Researcher: The target is a RING-type domain-containing protein from Dreissena polymorpha: MVMERNQQPPVQRFRAPGNLPALSSSLLCLTCKQRPSIMLLLPCSHLAVCDQCARTTELCPRCTRPVMCIIRTVIL

The starting antibody Fv, numbered sequentially along each chain, is: VH: QVQLVESGAEVKKPGSSVKVSCKASGGSFSDSLFSWVRQAPGRGLEWMGRFIPKADDANYAQNFPGRVTITADKSTSTVYMELRSLTSDDTAVYYCARRLLHSHSEVWGQGTMVTVSS VL: AIRMTQSPSTLSASVGDRVTITCRASQTIDEYLAWYQQKPGKAPKLLIYDADTLESGVPSRFSGSGSGTEFTLTISSLQPDDFATYYCQQKMVSLPRTFGQGTRLEIK

Modeller: All structures and binding changes here are computed predictions, not measurements.

Researcher: What comes of methionine in place of heavy-chain Ala55, glutamate in place of light-chain Asp50 and lysine in place of light-chain Arg97?

Modeller: The alanine touches target Leu59, while the aspartate and arginine form salt bridges with target Arg55 and Glu58, respectively. This is a far poorer predicted binder. No reliable pose emerges, but preserving charge may not be enough when side-chain shapes change.

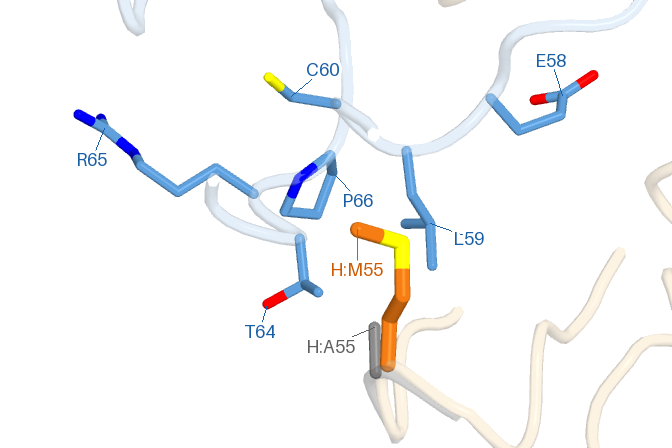
Methionine (orange) in place of heavy-chain Ala55 (gray), overlaid on the baseline pose near target Leu59 and Pro66 (blue). Each close-up shows one of several predicted models, with close polar atoms joined by dashes; the discussion ignores those that don't recur across predictions.

Researcher: And phenylalanine in place of heavy-chain Ile52, with tryptophan in place of light-chain Tyr32?

Modeller: The isoleucine rests against target Glu58 and Leu59, the tyrosine against target Arg55. The pair is expected to hurt greatly. Placement becomes uncertain, perhaps because the larger rings crowd the interface.

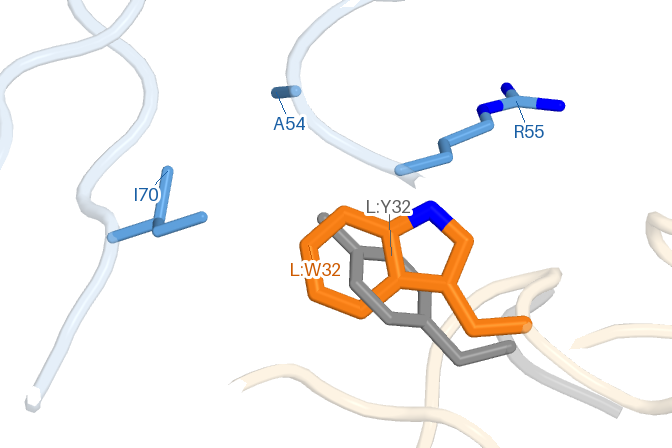
Tryptophan in place of light-chain Tyr32, overlaid near target Arg55.

Researcher: What about histidine in place of heavy-chain Arg50, arginine in place of heavy-chain Ser103 and glutamine in place of light-chain Arg97?

Modeller: Both original arginines form salt bridges with target Glu58, and the serine grazes target Thr56. The design is far inferior by the score. Its contacts are unresolved, but losing two positive partners for that glutamate is a plausible cause.

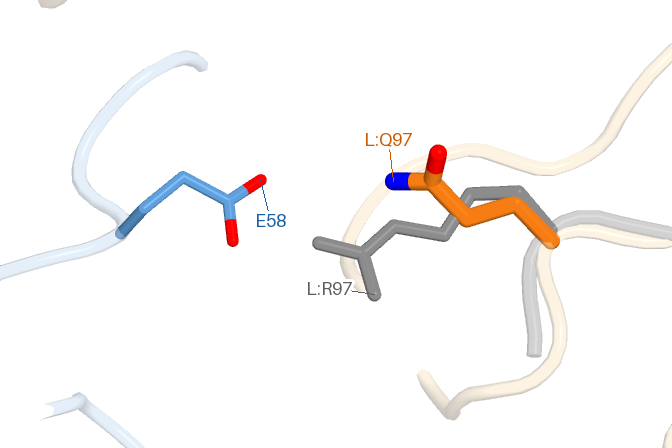
Glutamine in place of light-chain Arg97, overlaid near target Glu58.

Researcher: Suppose the heavy chain takes tyrosine in place of Lys54, asparagine in place of Asp57 and proline in place of Leu101?

Modeller: The originals touch target Leu59, Pro66 and Glu58, respectively. These mutations are expected to hurt badly, leaving no dependable pose. Proline might distort the heavy chain's third binding loop.

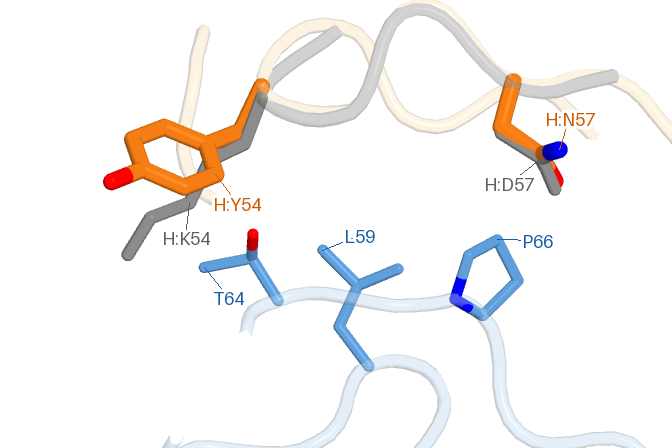
Heavy-chain tyrosine in place of Lys54 and asparagine in place of Asp57, overlaid near target Leu59 and Pro66.

Researcher: And heavy-chain arginine in place of Lys54, with tyrosine in place of Arg99?

Modeller: The lysine meets target Leu59, while heavy-chain Arg99 touches target Thr56 and pairs with Glu58. A much poorer predicted binder results. Its pose is uncertain, though tyrosine cannot supply the lost salt bridge, which may matter.

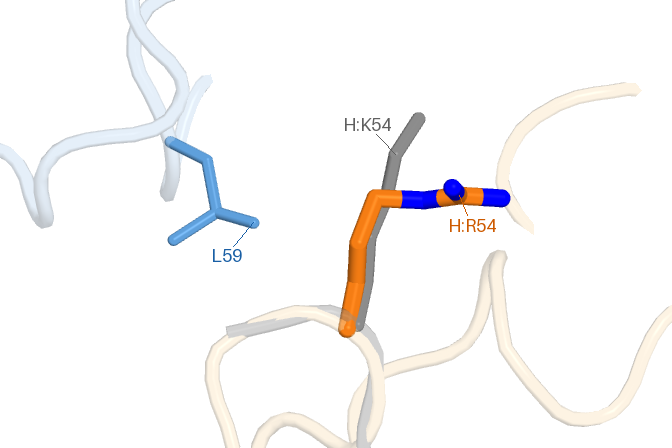
Arginine in place of heavy-chain Lys54, overlaid near target Leu59.

Researcher: How about valine in place of heavy-chain Arg99 and glutamate in place of light-chain Asp50?

Modeller: The originals pair with target Glu58 and Arg55. By the score, this is far inferior, with no settled pose. Short, neutral valine probably cannot do the arginine's job.

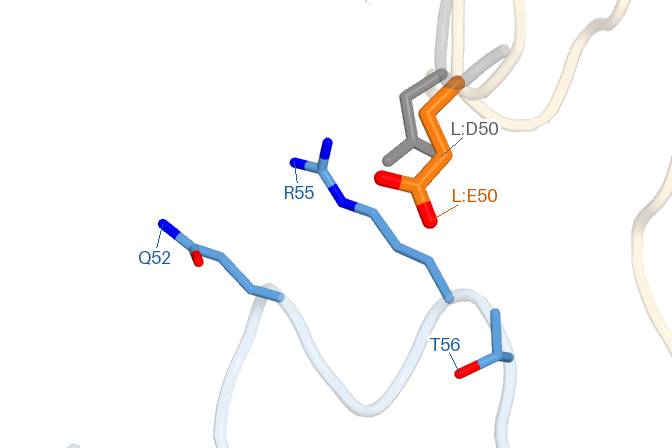
Glutamate in place of light-chain Asp50, overlaid near target Arg55.

Researcher: Tryptophan in place of heavy-chain Leu33, with leucine in place of light-chain Asp50?

Modeller: The original leucine lies against target Glu58, and the aspartate balances target Arg55. This is expected to hurt severely. The geometry is unclear, but added bulk and lost charge could both contribute.

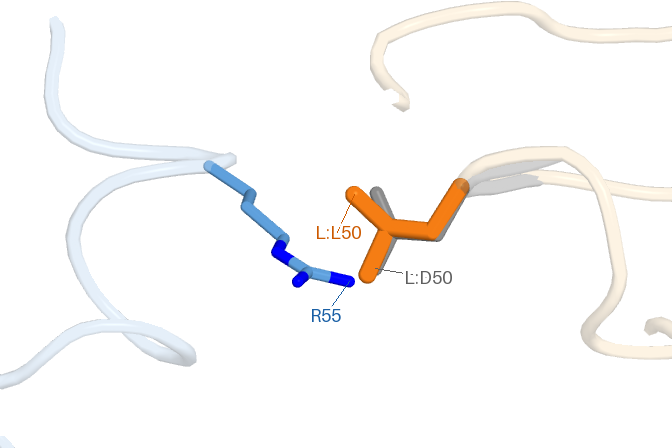
Leucine in place of light-chain Asp50, overlaid near target Arg55.

Researcher: What of tyrosine in place of heavy-chain Arg50 and glutamate in place of light-chain Arg97?

Modeller: Both arginines hold target Glu58. The design is a far poorer predicted binder and cannot be placed reliably. Attraction to that glutamate likely gives way to repulsion.

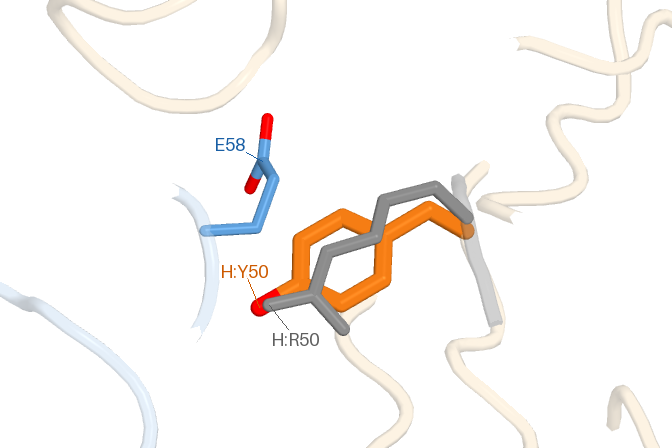
Tyrosine in place of heavy-chain Arg50, overlaid near target Glu58.

Researcher: Suppose the light chain takes asparagine in place of Tyr32 and isoleucine in place of Met92?

Modeller: The tyrosine leans on target Arg55, and the methionine has no consistent contact. The pair is expected to help, and both join the baseline. Asparagine only brushes target Arg55, while isoleucine reaches target Val2. Light-chain Val93 gains contact with target Thr56, and heavy-chain His104 loses target Arg55. The new hydrophobic contact may contribute, though neither mutation is isolated.

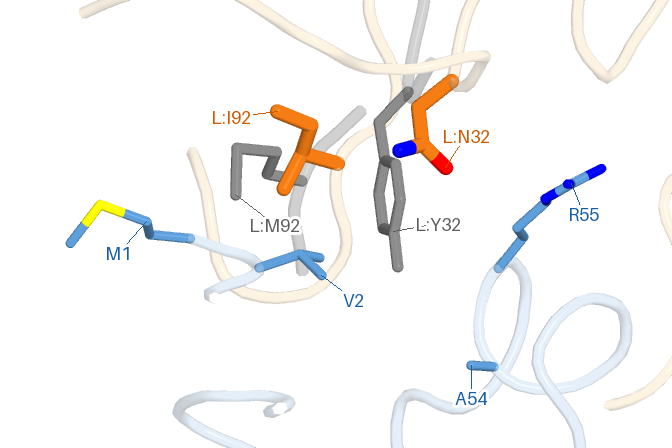
Light-chain asparagine in place of Tyr32 and isoleucine in place of Met92, with target Val2 and Arg55.

Researcher: And methionine in place of heavy-chain Lys54, with glutamate in place of light-chain Asp50?

Modeller: The lysine touches target Leu59, and the aspartate pairs with target Arg55. The design is inferior to the baseline by the score. Both interactions persist, and heavy-chain Leu101 picks up contact with target Glu58, so the contacts leave the decline unexplained.

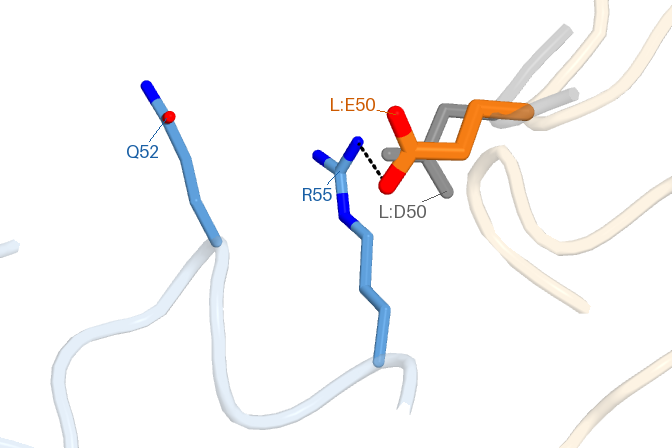
Glutamate in place of light-chain Asp50, with target Gln52 and Arg55.

Researcher: What about methionine in place of heavy-chain Leu33 and arginine in place of light-chain Glu31?

Modeller: The leucine touches target Glu58, and the light-chain glutamate forms a salt bridge with target Arg55. This is a better predicted binder and becomes the baseline. Methionine keeps the contact, while the new arginine touches target Arg55 without a bridge. Light-chain Asn32 settles against target Arg55, and light-chain Asp30 nears the like-charged target Asp51. Flexible methionine may fit better, but the charges do not explain the gain.

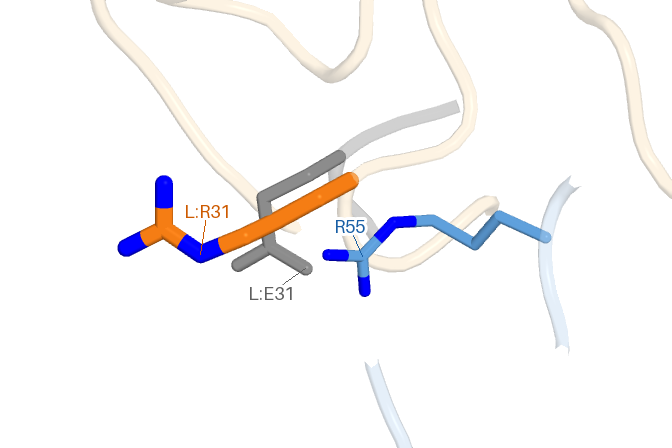
Arginine in place of light-chain Glu31, with target Arg55.

Researcher: In the light chain, histidine in place of Asp50 and isoleucine in place of Arg97?

Modeller: The originals bridge to target Arg55 and Glu58. Replacing them is expected to hurt greatly. No trustworthy pose remains, probably because both charge pairs are removed.

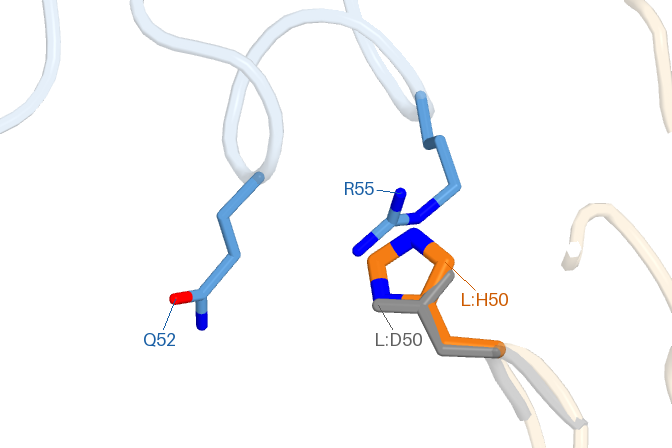
Histidine in place of light-chain Asp50, overlaid near target Gln52 and Arg55.

Researcher: And aspartate in place of heavy-chain Arg50, with arginine in place of light-chain Val93?

Modeller: The original arginine pairs with target Glu58, and the valine nestles among target Thr57, Glu58, Val67 and Ile70. The result is far inferior by the score, its pose unresolved. Aspartate may repel the glutamate, and arginine may be too large for valine's partly hydrophobic site.

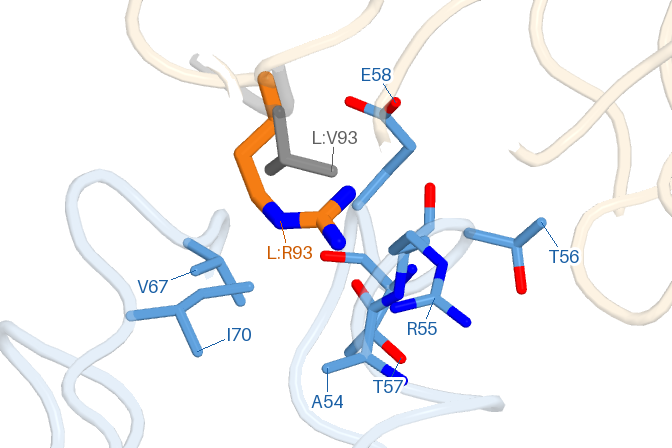
Arginine in place of light-chain Val93, overlaid near target Glu58, Val67 and Ile70.

Researcher: How about valine in place of heavy-chain Ile52, asparagine in place of heavy-chain His102 and glutamate in place of light-chain Asp30?

Modeller: The isoleucine touches target Glu58 and Leu59, and the histidine target Thr31. The aspartate pairs with target Arg72 but sits near target Asp51. Together the mutations are expected to help, and all enter the baseline.

Those contacts survive, except the close approach to target Asp51, so reduced repulsion may contribute. Heavy-chain Arg99 also gains a hydrogen bond to the backbone of target Thr56, while light-chain Val93 loses target Ile70.

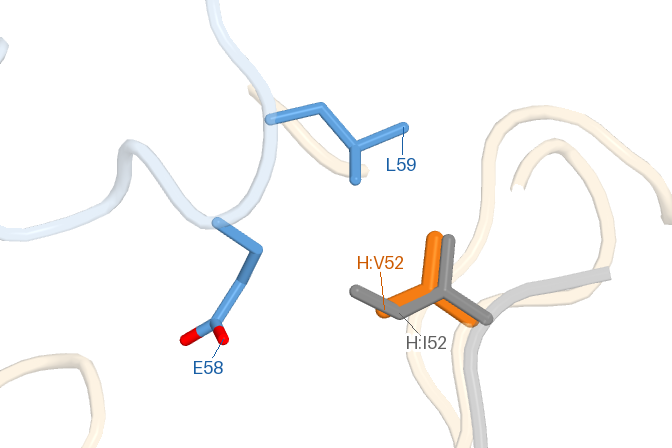
Valine in place of heavy-chain Ile52, with target Glu58 and Leu59.

Researcher: In the heavy chain, phenylalanine in place of Leu100 and histidine in place of Asn102?

Modeller: The leucine has no lasting contact, and the asparagine meets target Thr31. The design is about level by the score, so the baseline stays. Phenylalanine also lacks a steady contact, histidine keeps target Thr31, and light-chain Val93 regains target Ile70. Both positions seem to tolerate these swaps.

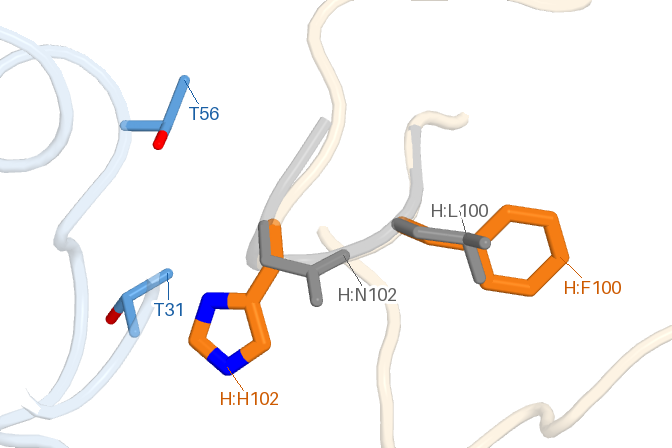
Heavy-chain histidine in place of Asn102 and phenylalanine in place of Leu100, with target Thr31 and Thr56.

Researcher: What of tyrosine in place of heavy-chain Asn102, glutamine in place of light-chain Asn32 and asparagine in place of light-chain Val93?

Modeller: The original asparagines touch target Thr31 and Arg55, respectively, and the valine target Thr57, Glu58 and Val67. This is a much poorer predicted binder, with uncertain placement. A polar amide may suit valine's site badly.

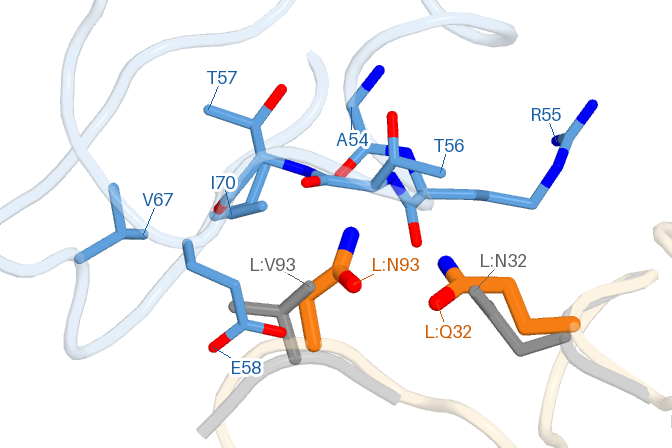
Light-chain asparagine in place of Val93 and glutamine in place of Asn32, overlaid near target Arg55 and Val67.

Researcher: And light-chain tyrosine in place of Glu30, with aspartate in place of Arg97?

Modeller: The originals pair with target Arg72 and Glu58. The mutations are expected to hurt severely. No clear pose emerges, plausibly because both salt bridges go and an acid would face target Glu58.

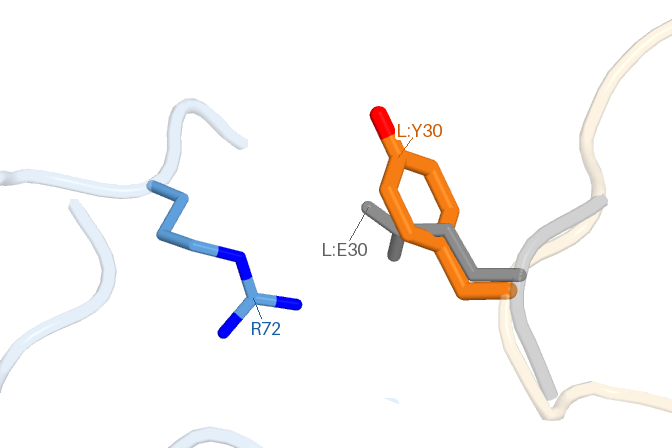
Tyrosine in place of light-chain Glu30, overlaid near target Arg72.

Researcher: Which design is best overall?

Modeller: It carries heavy-chain Met33, Val52 and Asn102 with light-chain Glu30, Arg31, Asn32 and Ile92. It is a far better predicted binder than the start, with a confidently modelled interface: VH: QVQLVESGAEVKKPGSSVKVSCKASGGSFSDSMFSWVRQAPGRGLEWMGRFVPKADDANYAQNFPGRVTITADKSTSTVYMELRSLTSDDTAVYYCARRLLNSHSEVWGQGTMVTVSS VL: AIRMTQSPSTLSASVGDRVTITCRASQTIERNLAWYQQKPGKAPKLLIYDADTLESGVPSRFSGSGSGTEFTLTISSLQPDDFATYYCQQKIVSLPRTFGQGTRLEIK

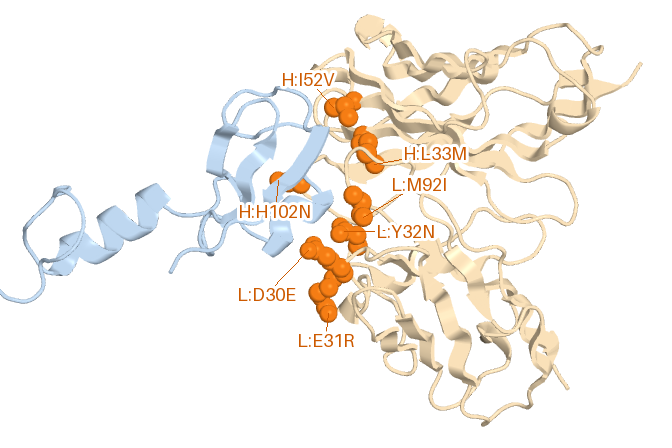
The final complex, with the target pale blue, the binder pale orange and mutated side chains as orange spheres.

Researcher: What does this target want from a binder?

Modeller: The predictions favor surrounding target Glu58 with heavy-chain Arg50 and Arg99 and light-chain Arg97, while the light-chain acids Asp50 and Glu30 meet target Arg55 and Arg72. They also favor modest nonpolar side chains: heavy-chain Met33 by target Glu58, heavy-chain Val52 and Ala55 by target Leu59, and light-chain Val93 by target Val67. Small, polar light-chain Asn32 touches target Arg55, and light-chain Ser94 hydrogen-bonds to the backbone of target Met68.

They argue against replacing those three arginines or light-chain Asp50, even with like charges, and against large rings at heavy-chain 33 and 52 or polar side chains at light-chain 93. Because the mutations always come in combination, each single-position preference remains an inference.